Q: A leucine juts from a helix of the HEPN domain-containing protein, near an arginine and a threonine-rich loop. How does this 80-residue minibinder meet that site?

Target: MTTPAPASVEGLLLTADRLLDGELADATTAGRHRGACLALRTALELCVDRVLEAATPGLSRTTGRAKLLLLHSVAPAETARRAKALWSQLSLGCHYHLYELGPTYDQVRDWRTEADDLVRELIH

Starting binder: MLSFKEFVEEILKAEGYGKNPERVKRVMKLAYSLVKKGKTQEEIKEVVRKVFKTDRYDFVVNLVVLLARRARKKLEEFLQ

A model of the two together, with the target as the first chain:
Amino acid sequence: MTTPAPASVEGLLLTADRLLDGELADATTAGRHRGACLALRTALELCVDRVLEAATPGLSRTTGRAKLLLLHSVAPAETARRAKALWSQLSLGCHYHLYELGPTYDQVRDWRTEADDLVRELIH
Amino acid sequence: MLSFKEFVEEILKAEGYGKNPERVKRVMKLAYSLVKKGKTQEEIKEVVRKVFKTDRYDFVVNLVVLLARRARKKLEEFLQ
């Protein structure tokens, strides 16, 4: 039986959708896109945490680089590479300074779609 | 592309175990010997805590248990 992702992961994906759709009336477009990137990155991190913890209790109690390295031991290599790539792109979207306009709607929407694909691959 | 040795060393460094690689390797060898004896992950942690008089190596035990399941031959070569 196929089930949706756990509530916190799905909730974060929905939060990204709401931000991209213009919810949060007082935020700028750039602020909404940054918030969407943060929500997507958090959802991805939660998925990785679940996969690591299922493989060996205690592995999810790491941060940053170690999690993405460990993912190569528990997920297909291509899936692990895609997760690292998406995480890196979302981190740029979260942390850009005002040197640039930030990611466009279409870029964040593409990242949202990739996040959905990765969540399905990692949890299933 | 990291070799298995580099992969393990990078994880250990990222988690703060880079200062004393010989001691960490001794922990890993003890943990792996207990894996081979069929001990549970929690039993291994208790032995390691007792031998090294600290719980700071719990993560290293977790890592050895993972690697023994997923890359046993490479783990054995690393611990040689």

A: From binder helix 1, F7 and I11 rest against that leucine, target L69, while E10 pairs with target R65. Binder helix 4 follows the target loop from T56 to T62. All structures and outcomes here come from computation, not experiment.

Q: What would you expect F7→W, in helix 1, to do to binding?

A: Probably strengthen it greatly. Phenylalanine touches only target L69. Tryptophan keeps that contact, hydrogen-bonds to the L69 backbone and reaches target S73, so it may fit this patch better. This variant becomes the working design.

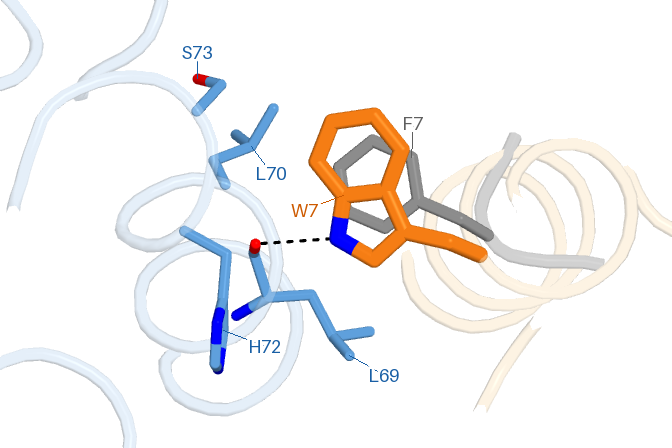
F7→W near target L69 and S73, with the old side chain gray, the new one orange and target residues blue. Only one of the repeated predictions is pictured each time, with dashes for its possible hydrogen bonds; the text goes by what most predictions agree on, which may be fewer bonds.

Q: Q41→Y in helix 3 with N62→M in helix 4: keep or toss?

A: Toss; predicted binding worsens sharply. Tyrosine loses glutamine's hydrogen bond to the target P57 backbone. Methionine extends asparagine's contact with target G58 to T56 and L59, while binder V65 loses T56. Either substitution could be responsible.

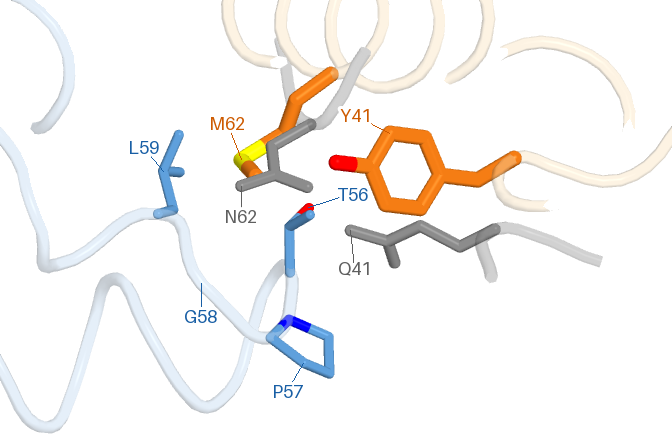
Q41→Y and N62→M beside target T56 through L59.

Q: Do N62→F and R69→S, both in helix 4, make the binder less effective?

A: Yes, far less, by prediction. Binder N62 lies against target G58, and R69 hydrogen-bonds to target A55 and T56. Serine is probably too short for those bonds, but the variant has no reliable placement on the target to confirm this.

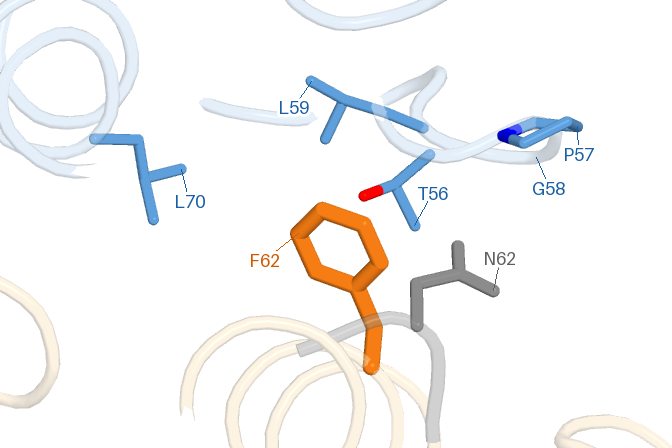
N62→F near target T56, G58 and L59.

Q: Is E10→W with A14→E, in helix 1, a gain, a loss or neutral?

A: A large predicted loss. Tryptophan cannot form E10's salt bridge to target R65, and glutamate replaces a small side chain resting on target A66. The modelled complex is too uncertain to show what either newcomer does.

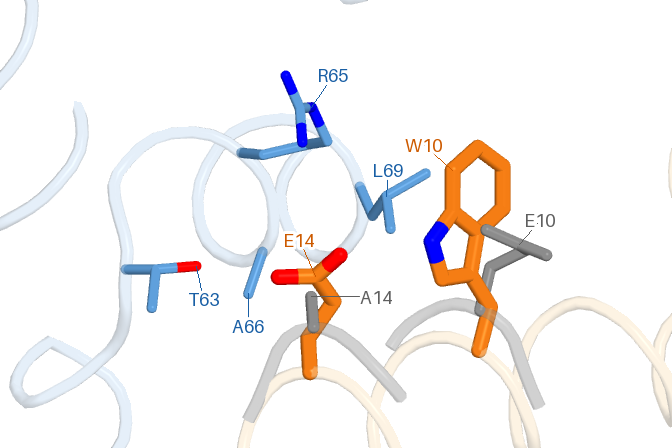
E10→W and A14→E near target R65, A66 and L69.

Q: What should N62→M with R70→W, in helix 4, do to binding?

A: Probably weaken it severely. Binder N62 touches target G58, while R70 bonds to the target S73 backbone and touches V74. No dependable arrangement emerges for their replacements, so the cause stays open.

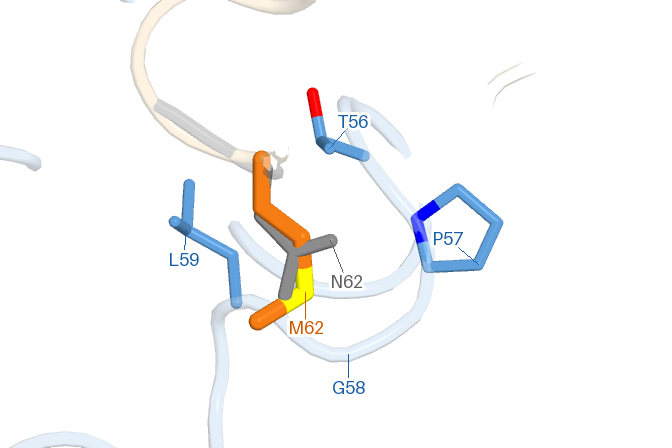
N62→M alongside target T56 through L59.

Q: E10→R with E15→D, in helix 1: keep or toss?

A: Either; predicted binding hardly changes, and the working design stays. Arginine gives up the salt bridge to target R65 and only grazes L69. The shorter aspartate loses target A66 and hydrogen-bonds to T62 instead of T63. New loop contacts from binder F59 and N62 may compensate.

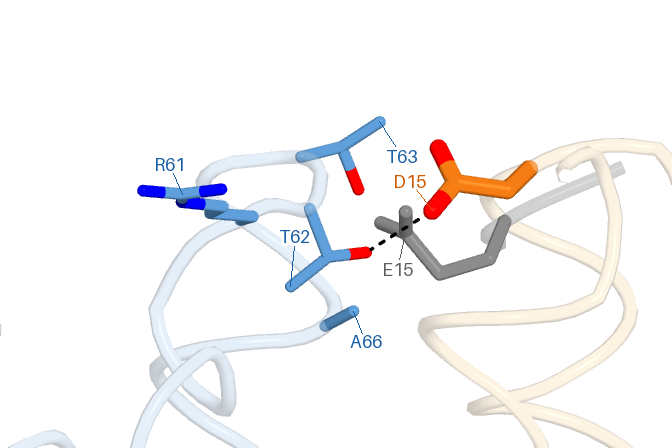
E15→D near target T62, T63 and A66.

Q: Does R70→V make the binder less effective?

A: No, about equally effective in the model, and it is not carried forward. Valine merely brushes target S73, so arginine's bond to that backbone and its contact with V74 appear dispensable.

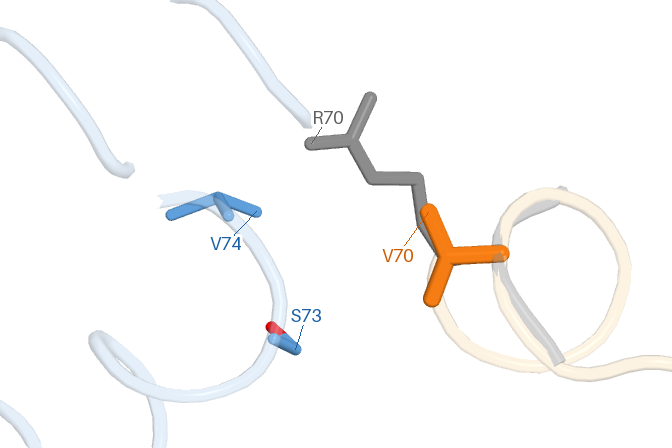
R70→V beside target S73 and V74.

Q: How would you label A14→E with E15→A: gain, loss or neutral?

A: A predicted gain, and both enter the working design. Position 14, previously touching only target A66, adds a salt bridge to R65, packing against R65 and L69, and a bond from its own backbone to T63. Binder A15 gives up glutamate's bonds to target T63, and binder E10 shifts from target R65 to L69. Binder F59 gains target L59, and N62 bonds to the target G58 backbone. A smaller residue at 15 may let the binder settle closer, though neither substitution is isolated.

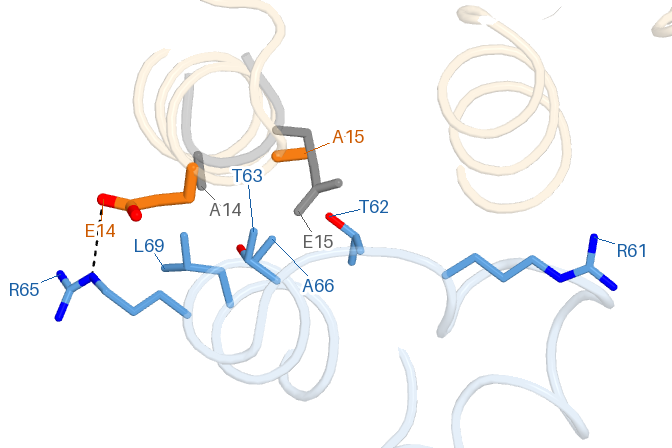
A14→E and E15→A near target T62, T63, R65 and A66.

Q: What do you expect from W7→F with A15→E?

A: Probably much weaker binding. Phenylalanine loses target S73 and the bond to the L69 backbone. Glutamate regains its bonds to target T63, but binder E14's backbone bond to that threonine disappears, as does F59's contact with target L59. Both reversions may contribute.

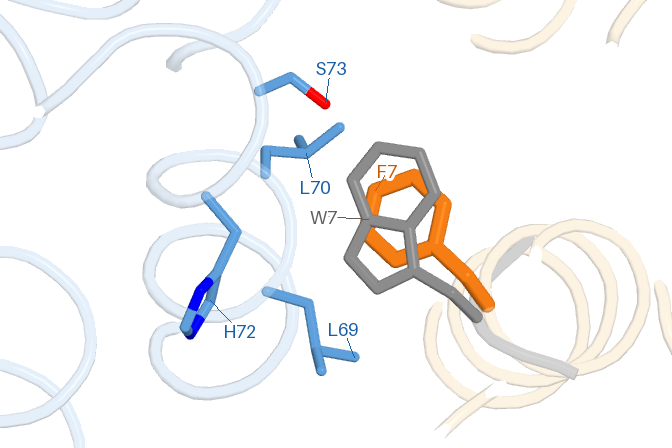
W7→F near target L69, H72 and S73.

Q: E14→I with F59→L, in helices 1 and 4: keep or toss?

A: Toss; computed binding is far worse. Isoleucine still touches target R65 and A66, but without the salt bridge, the T63 bond or the L69 contact. Leucine retains target L59 and T62 yet misses L70, suggesting that the aromatic ring spans loop and helix better.

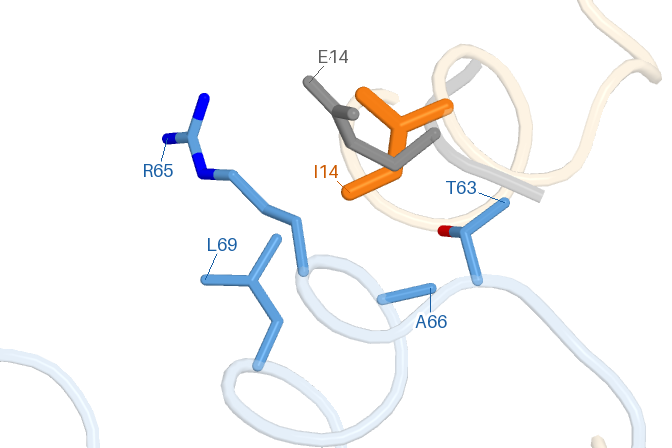
E14→I beside target T63, R65 and A66.

Q: Does W7→L render the binder less effective?

A: No, it is predicted to bind about as well, though W7 stays. Leucine keeps target L69, trades S73 for H72 and loses the backbone hydrogen bond, while binder L66 picks up target V74. That bond therefore seems optional, and the contacts do not clearly explain why phenylalanine fares worse than both.

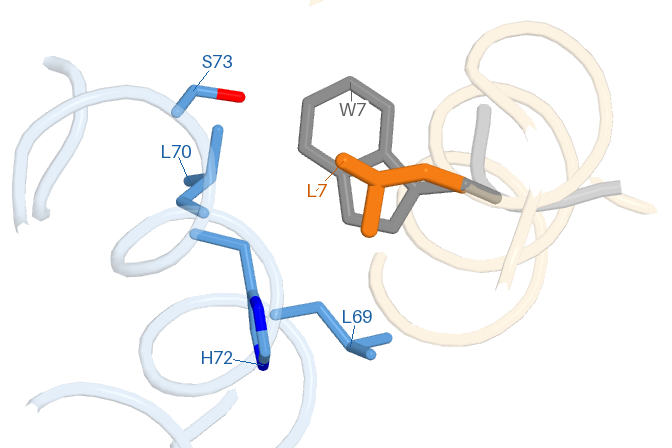
W7→L near target L69, H72 and S73.

Q: Gain, loss or neutral for A15→E with F59→I?

A: A predicted loss. Isoleucine only skims target R61 and T62, abandoning the ring's packing against L59 and L70. Glutamate again bonds to target T63 as binder E14's backbone lets go of it. Binder E10 recovers its salt bridge, apparently without making up the difference.

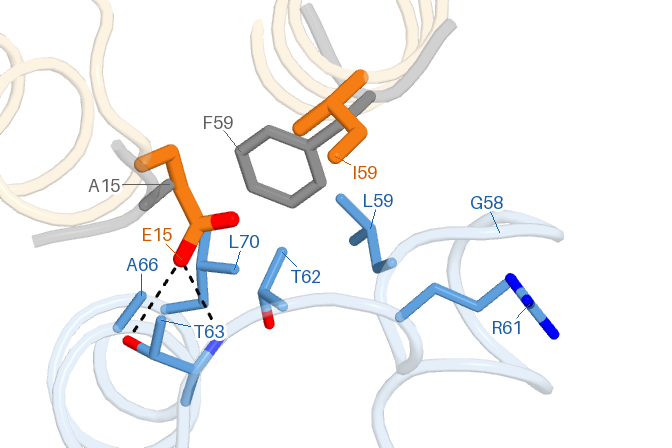
A15→E and F59→I near target L59, T62, T63 and L70.

Q: What would R70→V do in the current working design?

A: Probably nothing to binding, so R70 remains. A bond to the target S73 backbone again gives way to a glancing contact, supporting the idea that this arginine contributes little.

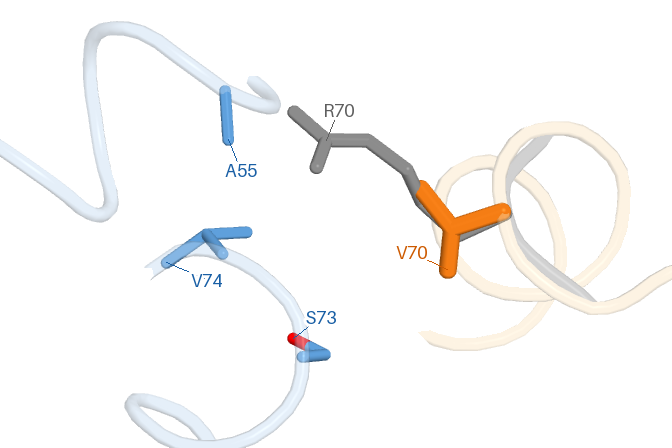
R70→V near target A55, S73 and V74.

Q: L63→W, in helix 4: keep or toss?

A: Toss; modelled binding worsens. Leucine scarcely reaches target L59 and L70, whereas tryptophan lies against both. Despite some added contacts elsewhere, binder V65 loses target T56 and binder L66 loses target L59. The bulky ring may push its neighbours off the loop.

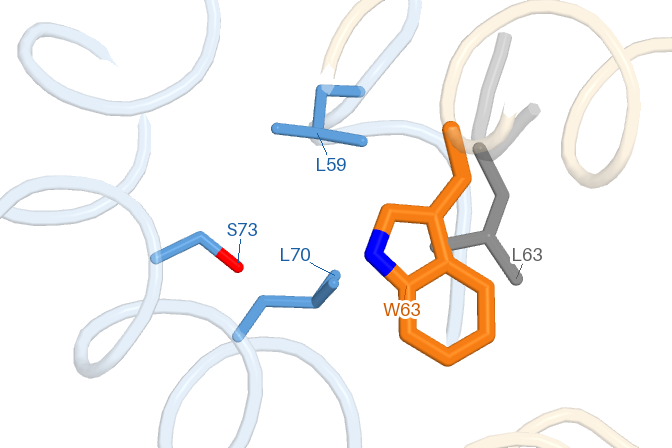
L63→W beside target L59, L70 and S73.

Q: Does E14→A with L66→H, in helices 1 and 4, make the binder less effective?

A: No, more effective by prediction, and both join the working design. Histidine preserves leucine's contact with target L59, rests against T56 and hydrogen-bonds to T56 and S73. Its ring nitrogens plausibly suit these polar neighbours. Alanine surrenders the salt bridge but keeps the backbone bond to target T63 and packing against R65 and A66. The credit belongs to the pair.

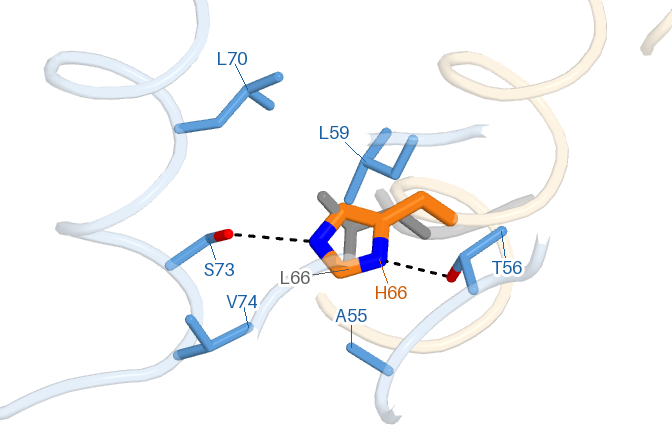
L66→H near target T56, L59 and S73.

Q: Which label fits W7→F with H66→V: gain, loss or neutral?

A: Loss, according to the prediction. Valine holds target L59 but cannot make histidine's hydrogen bonds. Phenylalanine touches target L69 and H72, losing S73 and the backbone bond. Binder R70 also releases target S73. The two substitutions' effects cannot be separated.

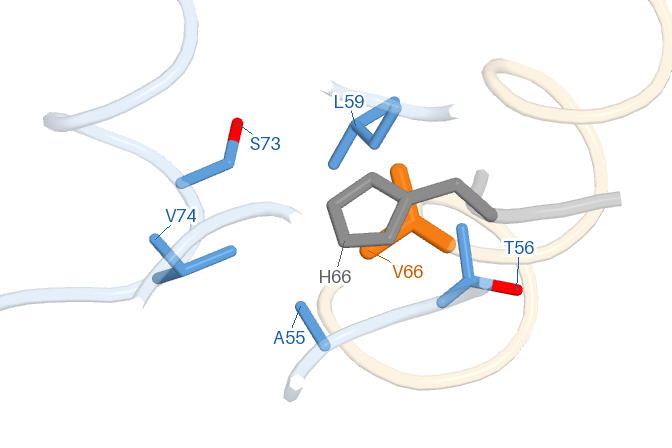
H66→V near target T56, L59 and S73.

Q: What would you expect of E22→K in helix 2 with R69→K in helix 4?

A: Probably no real change in binding, and neither is adopted. Position 22 makes no lasting target contact with either charge. Lysine, long and positive like arginine, keeps the bond to the target A55 backbone and adds one to T56.

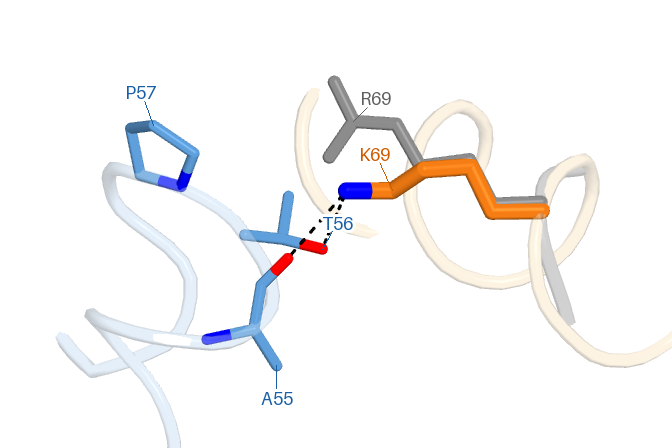
R69→K beside target A55, T56 and P57.

Q: Which design comes out best overall?

A: The one carrying F7→W, E15→A and L66→H. Its predicted binding is far better than the starting binder's, and its interface is modelled with confidence.

Final binder: MLSFKEWVEEILKAAGYGKNPERVKRVMKLAYSLVKKGKTQEEIKEVVRKVFKTDRYDFVVNLVVHLARRARKKLEEFLQ

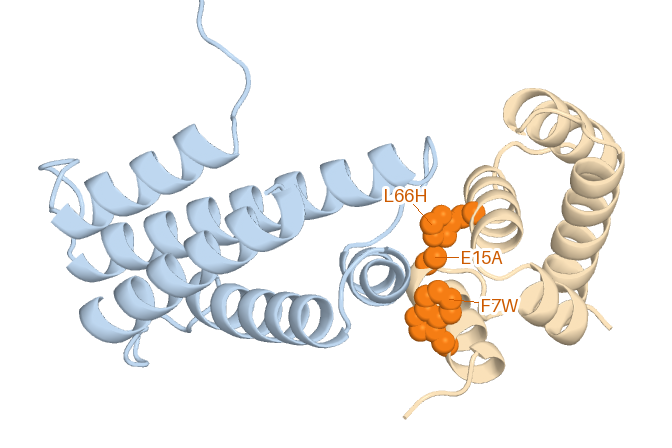
The whole final complex, with the target pale blue, the binder pale orange and side chains that differ from the start as orange spheres.

Q: What does this target want from a binder?

A: On binder helix 1, the predictions favor tryptophan or leucine at 7, joining I11 against target L69. They favor alanine at 15, with alanine or glutamate at 14 offering its backbone to target T63. A salt bridge to target R65 appears optional.

On helix 4, they favor F59 spanning target L59, T62 and L70, and H66 linking target T56 and S73. Binder Q41, N62 and arginine or lysine at 69 hydrogen-bond to the target backbone from A55 to G58, while position 70 tolerates valine.

They disfavor phenylalanine at binder position 7 and tryptophan at 63. Larger hydrophobic residues at 62, aliphatic replacements at 59 and glutamate at 15 also look unfavorable, though that evidence comes only from paired substitutions.